The starting design was a 119-residue nanobody (VHH) modelled against a DUF86 domain-containing protein from Mycolicibacterium. Residues are numbered sequentially along each chain, without an antibody numbering scheme.

Target sequence: MGLNSVQRERICGHLEFGVSRLRDLKASDVPSRAALENVDVLDAVLMKLQGAGESLHGVERAVNPKRKEDSKDPHYLDVRYPSEHWKGARHLRNIISHGYVTVDNDIVWDVIQNHVDGLIADMIAVIRDLSP

Starting design: QVQLVESGGGLVQPGGSLRLSCAASGFPIRLYNMYWVRQAPGKGPEWLSHMNAVTGELKYTDSVKGRFTISRDNAKNTLYLQMNSLKPDDTAVYYCVASYYWQPDVDYWGQGTQVTVSS

The predicted pose of the binder on its target:
Amino acid sequence: MGLNSVQRERICGHLEFGVSRLRDLKASDVPSRAALENVDVLDAVLMKLQGAGESLHGVERAVNPKRKEDSKDPHYLDVRYPSEHWKGARHLRNIISHGYVTVDNDIVWDVIQNHVDGLIADMIAVIRDLSP
Amino acid sequence: QVQLVESGGGLVQPGGSLRLSCAASGFPIRLYNMYWVRQAPGKGPEWLSHMNAVTGELKYTDSVKGRFTISRDNAKNTLYLQMNSLKPDDTAVYYCVASYYWQPDVDYWGQGTQVTVSS
Repeated sequence: MGLNSVQRERICGHLEFGVSRLRDLKASDVPSRAALENVDVLDAVLMKLQGAGESLHGVERAVNPKRKEDSKDPHYLDVRYPSEHWKGARHLRNIISHGYVTVDNDIVWDVIQNHVDGLIADMIAVIRDLSP
Repeated sequence: QVQLVESGGGLVQPGGSLRLSCAASGFPIRLYNMYWVRQAPGKGPEWLSHMNAVTGELKYTDSVKGRFTISRDNAKNTLYLQMNSLKPDDTAVYYCVASYYWQPDVDYWGQGTQVTVSS
């Protein structure tokens, strides 16, 4: 069940990209829930959240390149690095990426306020565990 | 602490209507996927209706589509199920179920309310 060095590097690369997107989101310092009513602000936030969720899917493909996006097999991260943040981040990315659905701004605000910091911390913990 | 309490069940004749309520405490229902589930005697649970927290989308199983309406009042922190054109086959215990949008595989259940449709 061990990862080879190429897989470890690819996993870390995906997670570093995700962390970068989430740090950019924090640096944008969205001032209030009401700021999300500006479509340009909202779209920028959603793009960064989507990028973070994409990084989690990238980890799974680095572990198993044949994994299909709709697979019901257990996720590597859920098994090896349990976190309260993986499922929510992947779920949100799936909603954003599947198109015409509108994401509730109250939910977007709650993610910013309550889940971004923990998601970053858990991604960094995986990077550190996989880096020699 | 997450708590869900259903009410509004009872005995009703076929063709009648009932409105079920689910009062939530300890969390804002706006941030939760909300469901109505029923369990008829001798049957497994049937997931009737779903309100998606992230998108606001409403979904219904075919057996209740057009007859049942899920709704919520965020100010009262209460979920509703309006049940119209009730049939004997709708007889069941009805449960309110909640799942936090960020941890969607963890479900919280109420104690249920009995609905009996009989002439």

The nanobody sat on a largely helical surface. In CDR1, R30 formed a salt bridge with target D106, and L31 rested on target D110. In CDR2, V54 packed against target I95, V103 and I107 and made a backbone-to-backbone hydrogen bond with target D104, while T55 touched target I95 and V101. In CDR3, Y100 and Y101 engaged the target helix spanning I107 to H115, W102 lay across target H85, G88, A89, V111 and H115, and D105 paired with target K87.

No design was made or assayed; all structures and binding effects were computed. Each trial was built on and compared with the best design so far, termed the reference. Substitutions always refer to the binder.

## Trial 1: L31M

Following L31M, the target was predicted to be bound about as well as by the reference. Methionine kept the contact with target D110 and also reached target D106, but binder R30 stopped packing on D106. One flexible nonpolar side chain apparently served as well as another. L31 was retained.

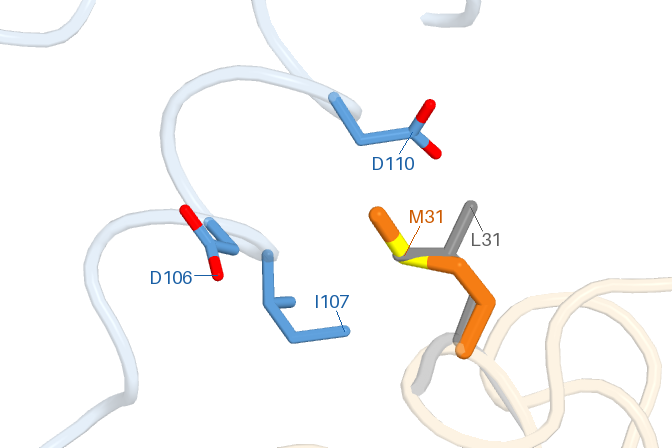
L31M near target D106, I107 and D110, with the old side chain gray, the new one orange and target residues blue. The close-ups each come from a single predicted structure, whose polar contacts are dashed; a bond that most other predictions lack is treated as absent in the text.

## Trial 2: W102Y

Following W102Y, predicted binding was reduced. Tyrosine still hydrogen-bonded to target H85 and packed on H85, G88 and H115, but lost tryptophan's contacts with A89 and V111 and its backbone hydrogen bond to G88. Binder Y101 and D105 also lost contacts. The smaller ring probably covered this surface less fully, and W102 was kept.

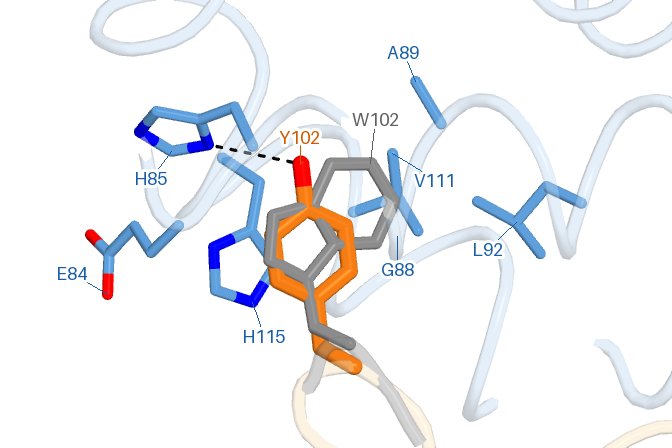
W102Y among target H85, G88, A89, V111 and H115.

## Trial 3: L31H

For the L31H variant, the interface was predicted to bind far worse. Leucine had packed on target D110, whereas the variant could not be placed reliably on the target. A rigid, polar ring may suit this spot less than leucine or methionine, although no contacts were available to support that reading. The variant was discarded.

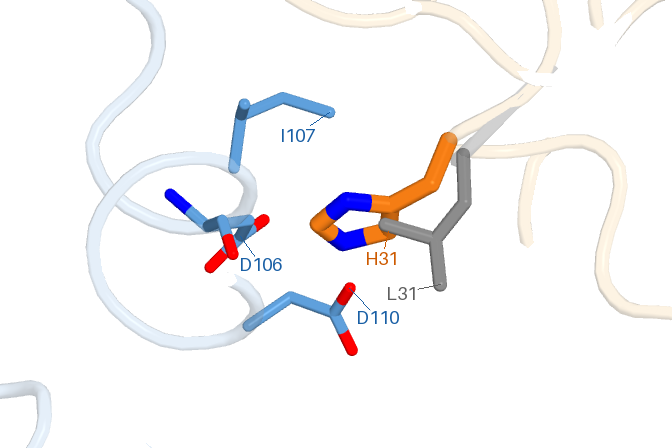
L31H laid onto the earlier design's pose, near target D106, I107 and D110.

## Trial 4: V54D and Y100L

After V54D and Y100L together, the predicted affinity was far lower, and no dependable binding mode emerged. Aspartate put a charge where valine had met the nonpolar target residues I95, V103 and I107. Leucine could not supply the hydrogen bonds from Y100 to target D110 and H115. Either change could have been responsible, and neither was kept.

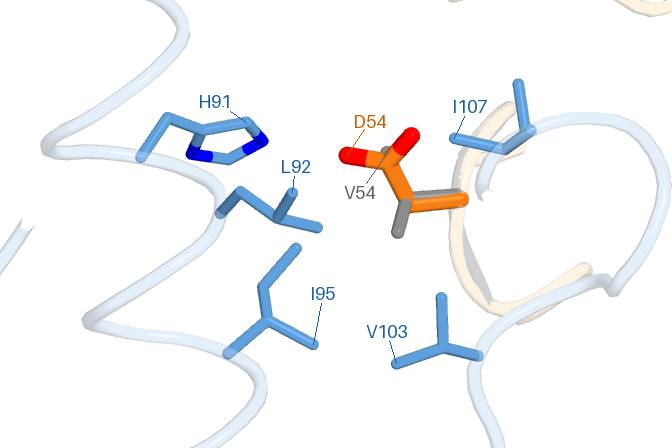
V54D laid onto the earlier design's pose, near target I95, V103 and I107.

## Trial 5: V54Y

The V54Y variant was predicted to bind the target better. Tyrosine gave up valine's contact with target V103 but gained H91 and L92, while preserving the packing on I95 and I107 and the backbone hydrogen bond with D104. The ring probably filled more of the mostly nonpolar space between the helices. This variant became the reference.

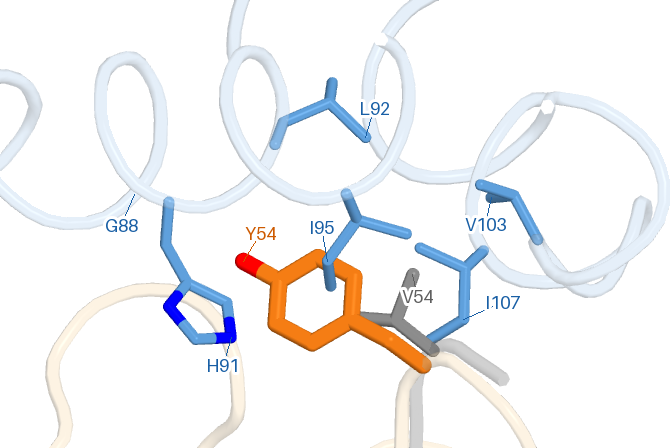
V54Y among target H91, L92, I95, V103 and I107.

## Trial 6: W102L

When the binder underwent W102L, its complex was predicted to form far less readily, with no trustworthy pose. In the reference, tryptophan had spanned target H85, G88, A89, V111 and H115 and hydrogen-bonded to H85 and the backbone of E84. Leucine has neither a broad ring nor a side-chain hydrogen-bond donor, which may explain why it fared worse than tyrosine had. W102 stayed.

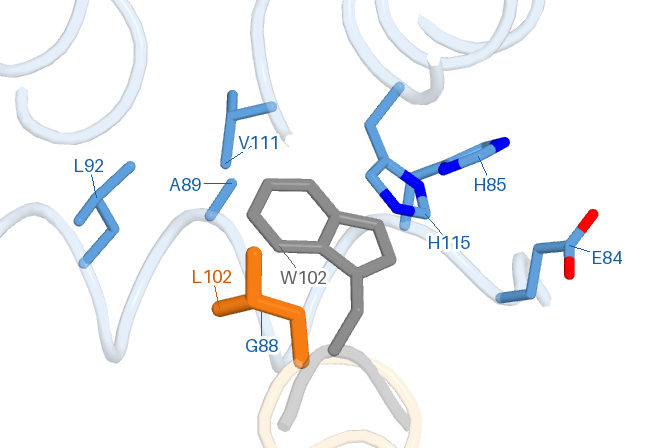
W102L near target E84, H85, G88, A89, V111 and H115.

## Trial 7: Q103D

Following Q103D, the target was predicted to be bound better than by the reference. Glutamine and aspartate both packed on target E84, so the contacts did not explain the gain, particularly as two acidic side chains were now neighbors. The substitution was carried forward.

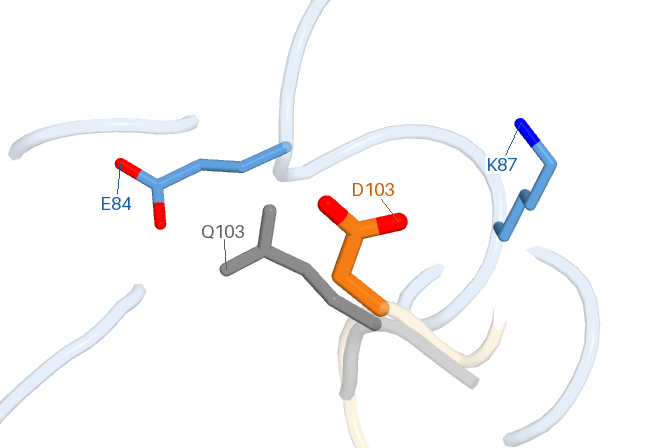
Q103D beside target E84 and K87.

## Trial 8: Y101F

Following Y101F, computed binding was reduced. Phenylalanine preserved the packing on target I107, D110 and V111 but lost the hydrogen bond to D110. Because the two residues differ only by a hydroxyl, that bond was the likely source of tyrosine's advantage. Y101 was retained.

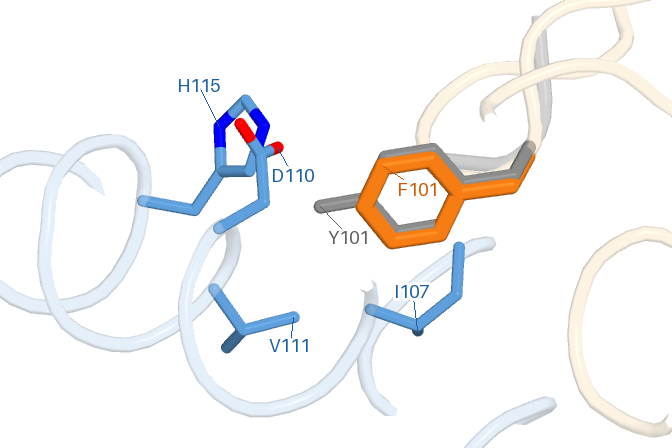
Y101F against target I107, D110, V111 and H115.

## Trial 9: Y100Q

For the Y100Q variant, the modelled interface bound worse. Tyrosine had packed on and hydrogen-bonded to target H115, whereas glutamine made no persistent contact with the target. Hydrogen-bonding capacity alone seemed insufficient without the reach and flat surface of the ring. The reference was unchanged.

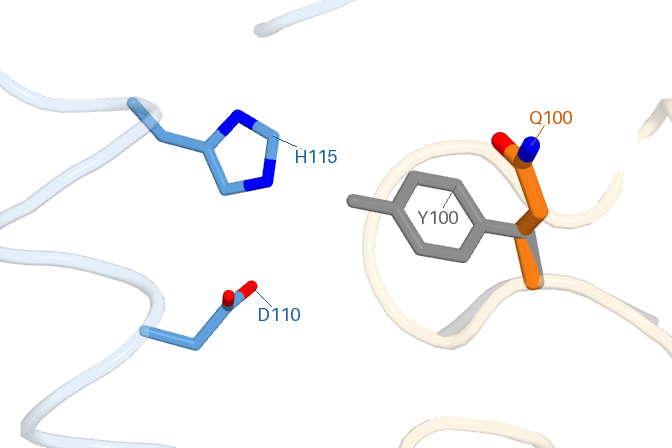
Y100Q near target D110 and H115.

## Trial 10: Y54I and D103I

After Y54I and D103I, the computed affinity was far lower. I54 reverted to the valine-like footprint on target I95, V103 and I107, giving up H91 and L92. I103 still packed on target E84. Elsewhere, binder P104 left target K87, and binder W102 gained a hydrogen bond to the E84 backbone. Poorer filling at position 54 was a plausible cause, but the two effects could not be separated. Both substitutions were dropped.

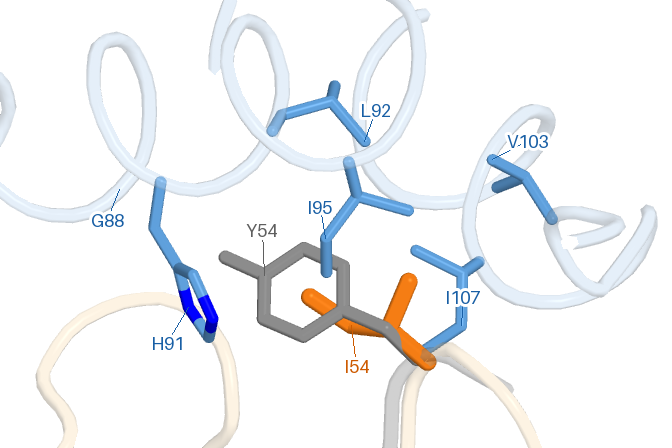
Y54I among target H91, L92, I95, V103 and I107.

## Trial 11: R30S

The R30S variant was predicted to bind the target about as well as the reference did. Arginine's packing and salt bridge with target D106 disappeared, and serine only grazed target I107. The ion pair therefore appeared to contribute little, as is common where water competes for charged groups. R30 remained in the reference.

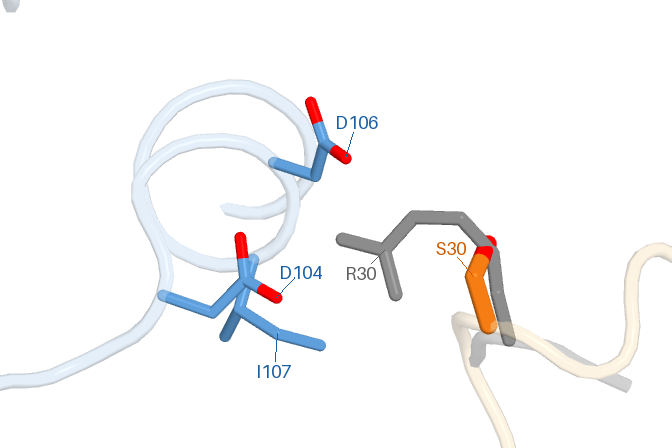
R30S near target D104, D106 and I107.

## Trial 12: A53I

With A53I, the complex was predicted to form far less readily. Alanine had just brushed target D104 and I107. Isoleucine packed on I107, but binder R30 lost its packing on target D106. That loss had been harmless in earlier trials, so crowding by the branched side chain seemed a likelier cause. A53 was kept.

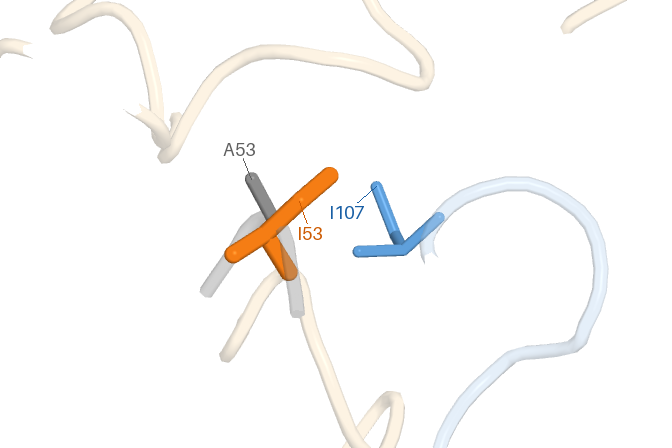
A53I beside target I107.

## Trial 13: Y101Q

Following Y101Q, the target was predicted to be bound far worse than by the reference, and the variant's placement was uncertain. Tyrosine had packed on target I107, D110 and V111 and hydrogen-bonded to D110. Glutamine can donate hydrogen bonds but lacks the ring that phenylalanine had preserved, suggesting that aromatic packing mattered more than the hydroxyl. The substitution was not adopted.

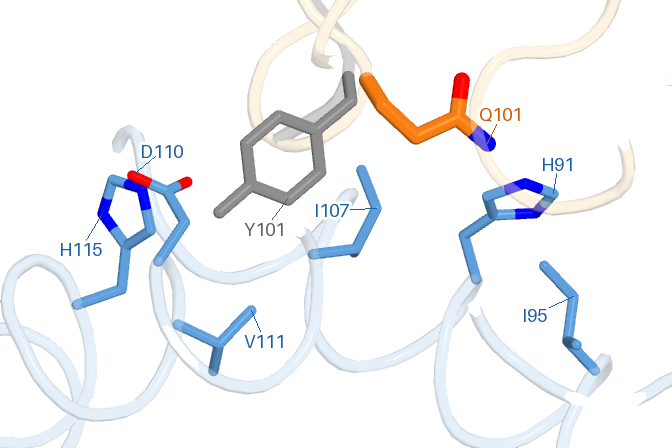
Y101Q near target I107, D110, V111 and H115.

## Trial 14: A53Y

Following A53Y, predicted binding was greatly reduced. Alanine's light contact with target D104 and I107 gave way to a model with no reliable docking position. Together with A53I, this suggested that position 53 had little room for a large side chain, whether aliphatic or aromatic. Alanine was again retained.

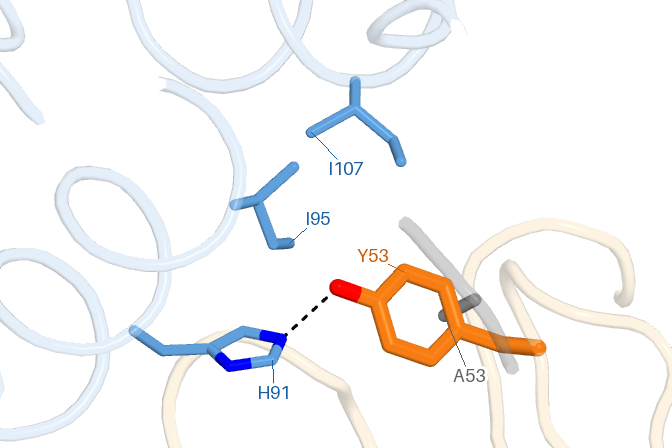
A53Y near target H91, I95 and I107.

## Trial 15: R30Y

For the R30Y variant, the interface was predicted to bind better. Tyrosine packed on target D106 without arginine's salt bridge, and binder Y101 gained a hydrogen bond to target H115. Since serine had already shown the charge to be dispensable, the gain may have come from ring packing or from a small adjustment in how CDR3 sat. This variant became the reference.

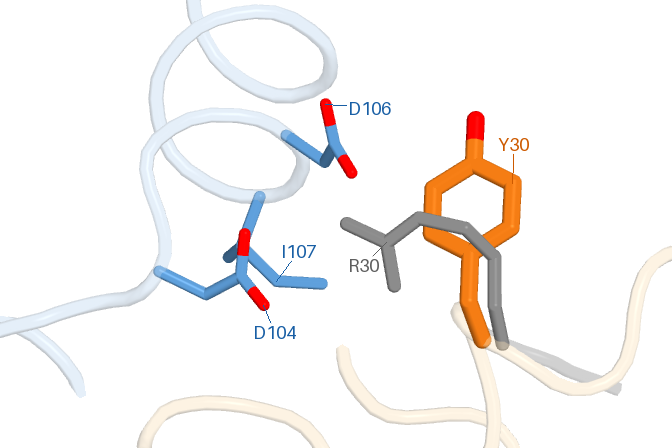
R30Y near target D104, D106 and I107.

## Trial 16: Y101L

After Y101L, the expected affinity was far lower. Leucine abandoned tyrosine's site on target I107, D110, V111 and H115, instead packing on target H91 and L92 with a backbone hydrogen bond to H91. Binder L31, Y100 and W102 picked up contacts, but binder Y54 lost those with target G88 and L92, and binder T55 left target I95. The rearrangement suggested that the ring at position 101 helped hold the interface in register. Y101 stayed.

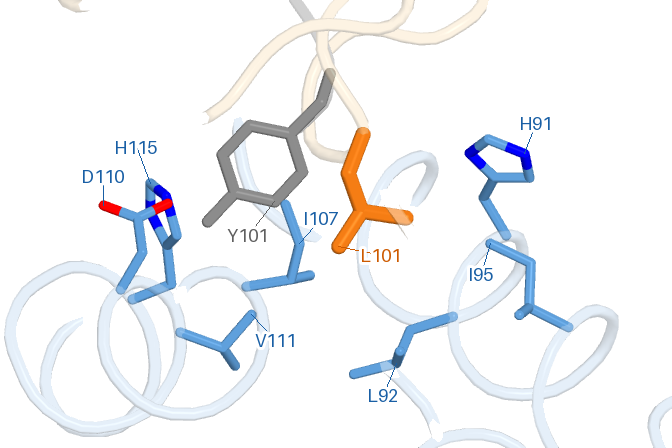
Y101L among target H91, L92, I107, D110, V111 and H115.

## Trial 17: Y54L

The Y54L variant was predicted to bind the target far worse. Leucine kept target H91 and I107 and the backbone hydrogen bond with D104. It lost L92 and I95, along with a hydrogen bond that tyrosine made to the G88 backbone in this reference. Like valine and isoleucine, it appeared too small to span the site. Y54 was retained.

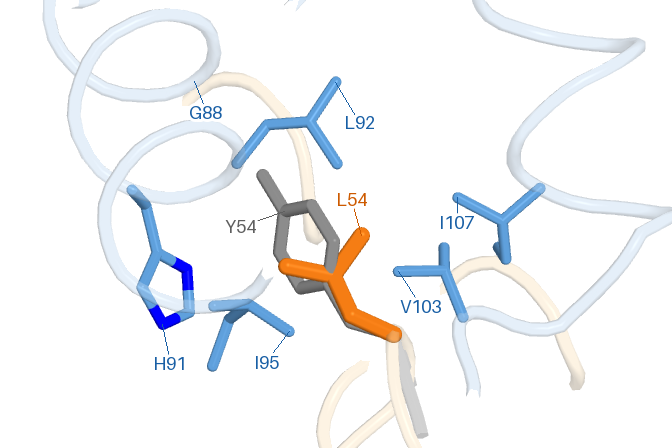
Y54L among target G88, H91, L92, I95 and I107.

## Trial 18: N52D and G56R

When the binder underwent N52D and G56R, its complex was predicted to form more readily. N52 had only skimmed target H91, and D52 made no lasting contact. R56 packed on target D104 and formed a salt bridge with it, where glycine had made no regular contact. Binder Y54 lost its hydrogen bond to the target G88 backbone. The new ion pair was a plausible source of the gain, but neither substitution was tried alone. Both were carried forward.

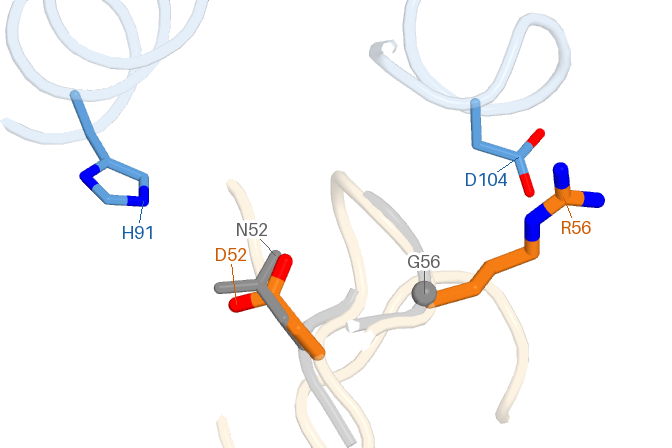
G56R and N52D near target H91 and D104.

## Final design and preferences of the target

The best design carried R30Y, N52D, V54Y, G56R and Q103D. It was predicted to bind far better than the starting design, with a confidently modelled interface.

Final sequence: QVQLVESGGGLVQPGGSLRLSCAASGFPIYLYNMYWVRQAPGKGPEWLSHMDAYTRELKYTDSVKGRFTISRDNAKNTLYLQMNSLKPDDTAVYYCVASYYWDPDVDYWGQGTQVTVSS

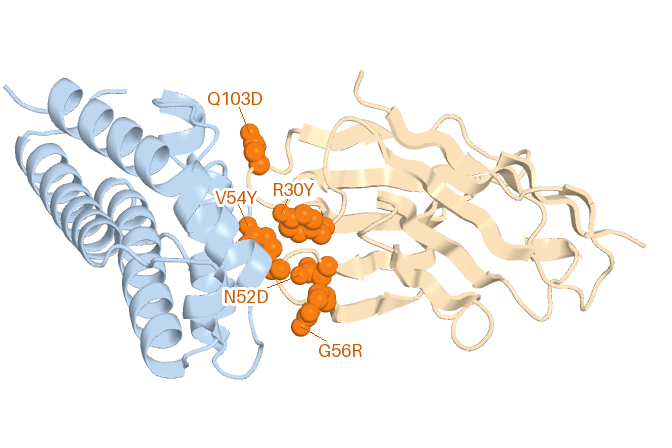
The whole final complex, with the target pale blue, the binder pale orange and side chains that differ from the start shown as orange spheres.

The predictions favored an interface carried by aromatic binder residues. Position 54 preferred tyrosine, spanning target H91, L92, I95 and I107. Position 101 called for a ring against target I107 and V111 and a hydroxyl for target D110. Position 102 preferred tryptophan across target H85, G88, A89, V111 and H115, and position 100 did better with tyrosine than glutamine against target H115.

Around this core, the predictions favored tyrosine at binder position 30, leucine or methionine at 31, alanine at 53 and, for unclear reasons, aspartate at 103. Arginine at 56, facing target D104, was favored in combination with aspartate at 52, whereas a salt bridge to target D106 appeared unnecessary. The changes to avoid, by these predictions, were bulk at position 53, histidine at 31, and smaller or non-aromatic replacements at 54, 100, 101 and 102.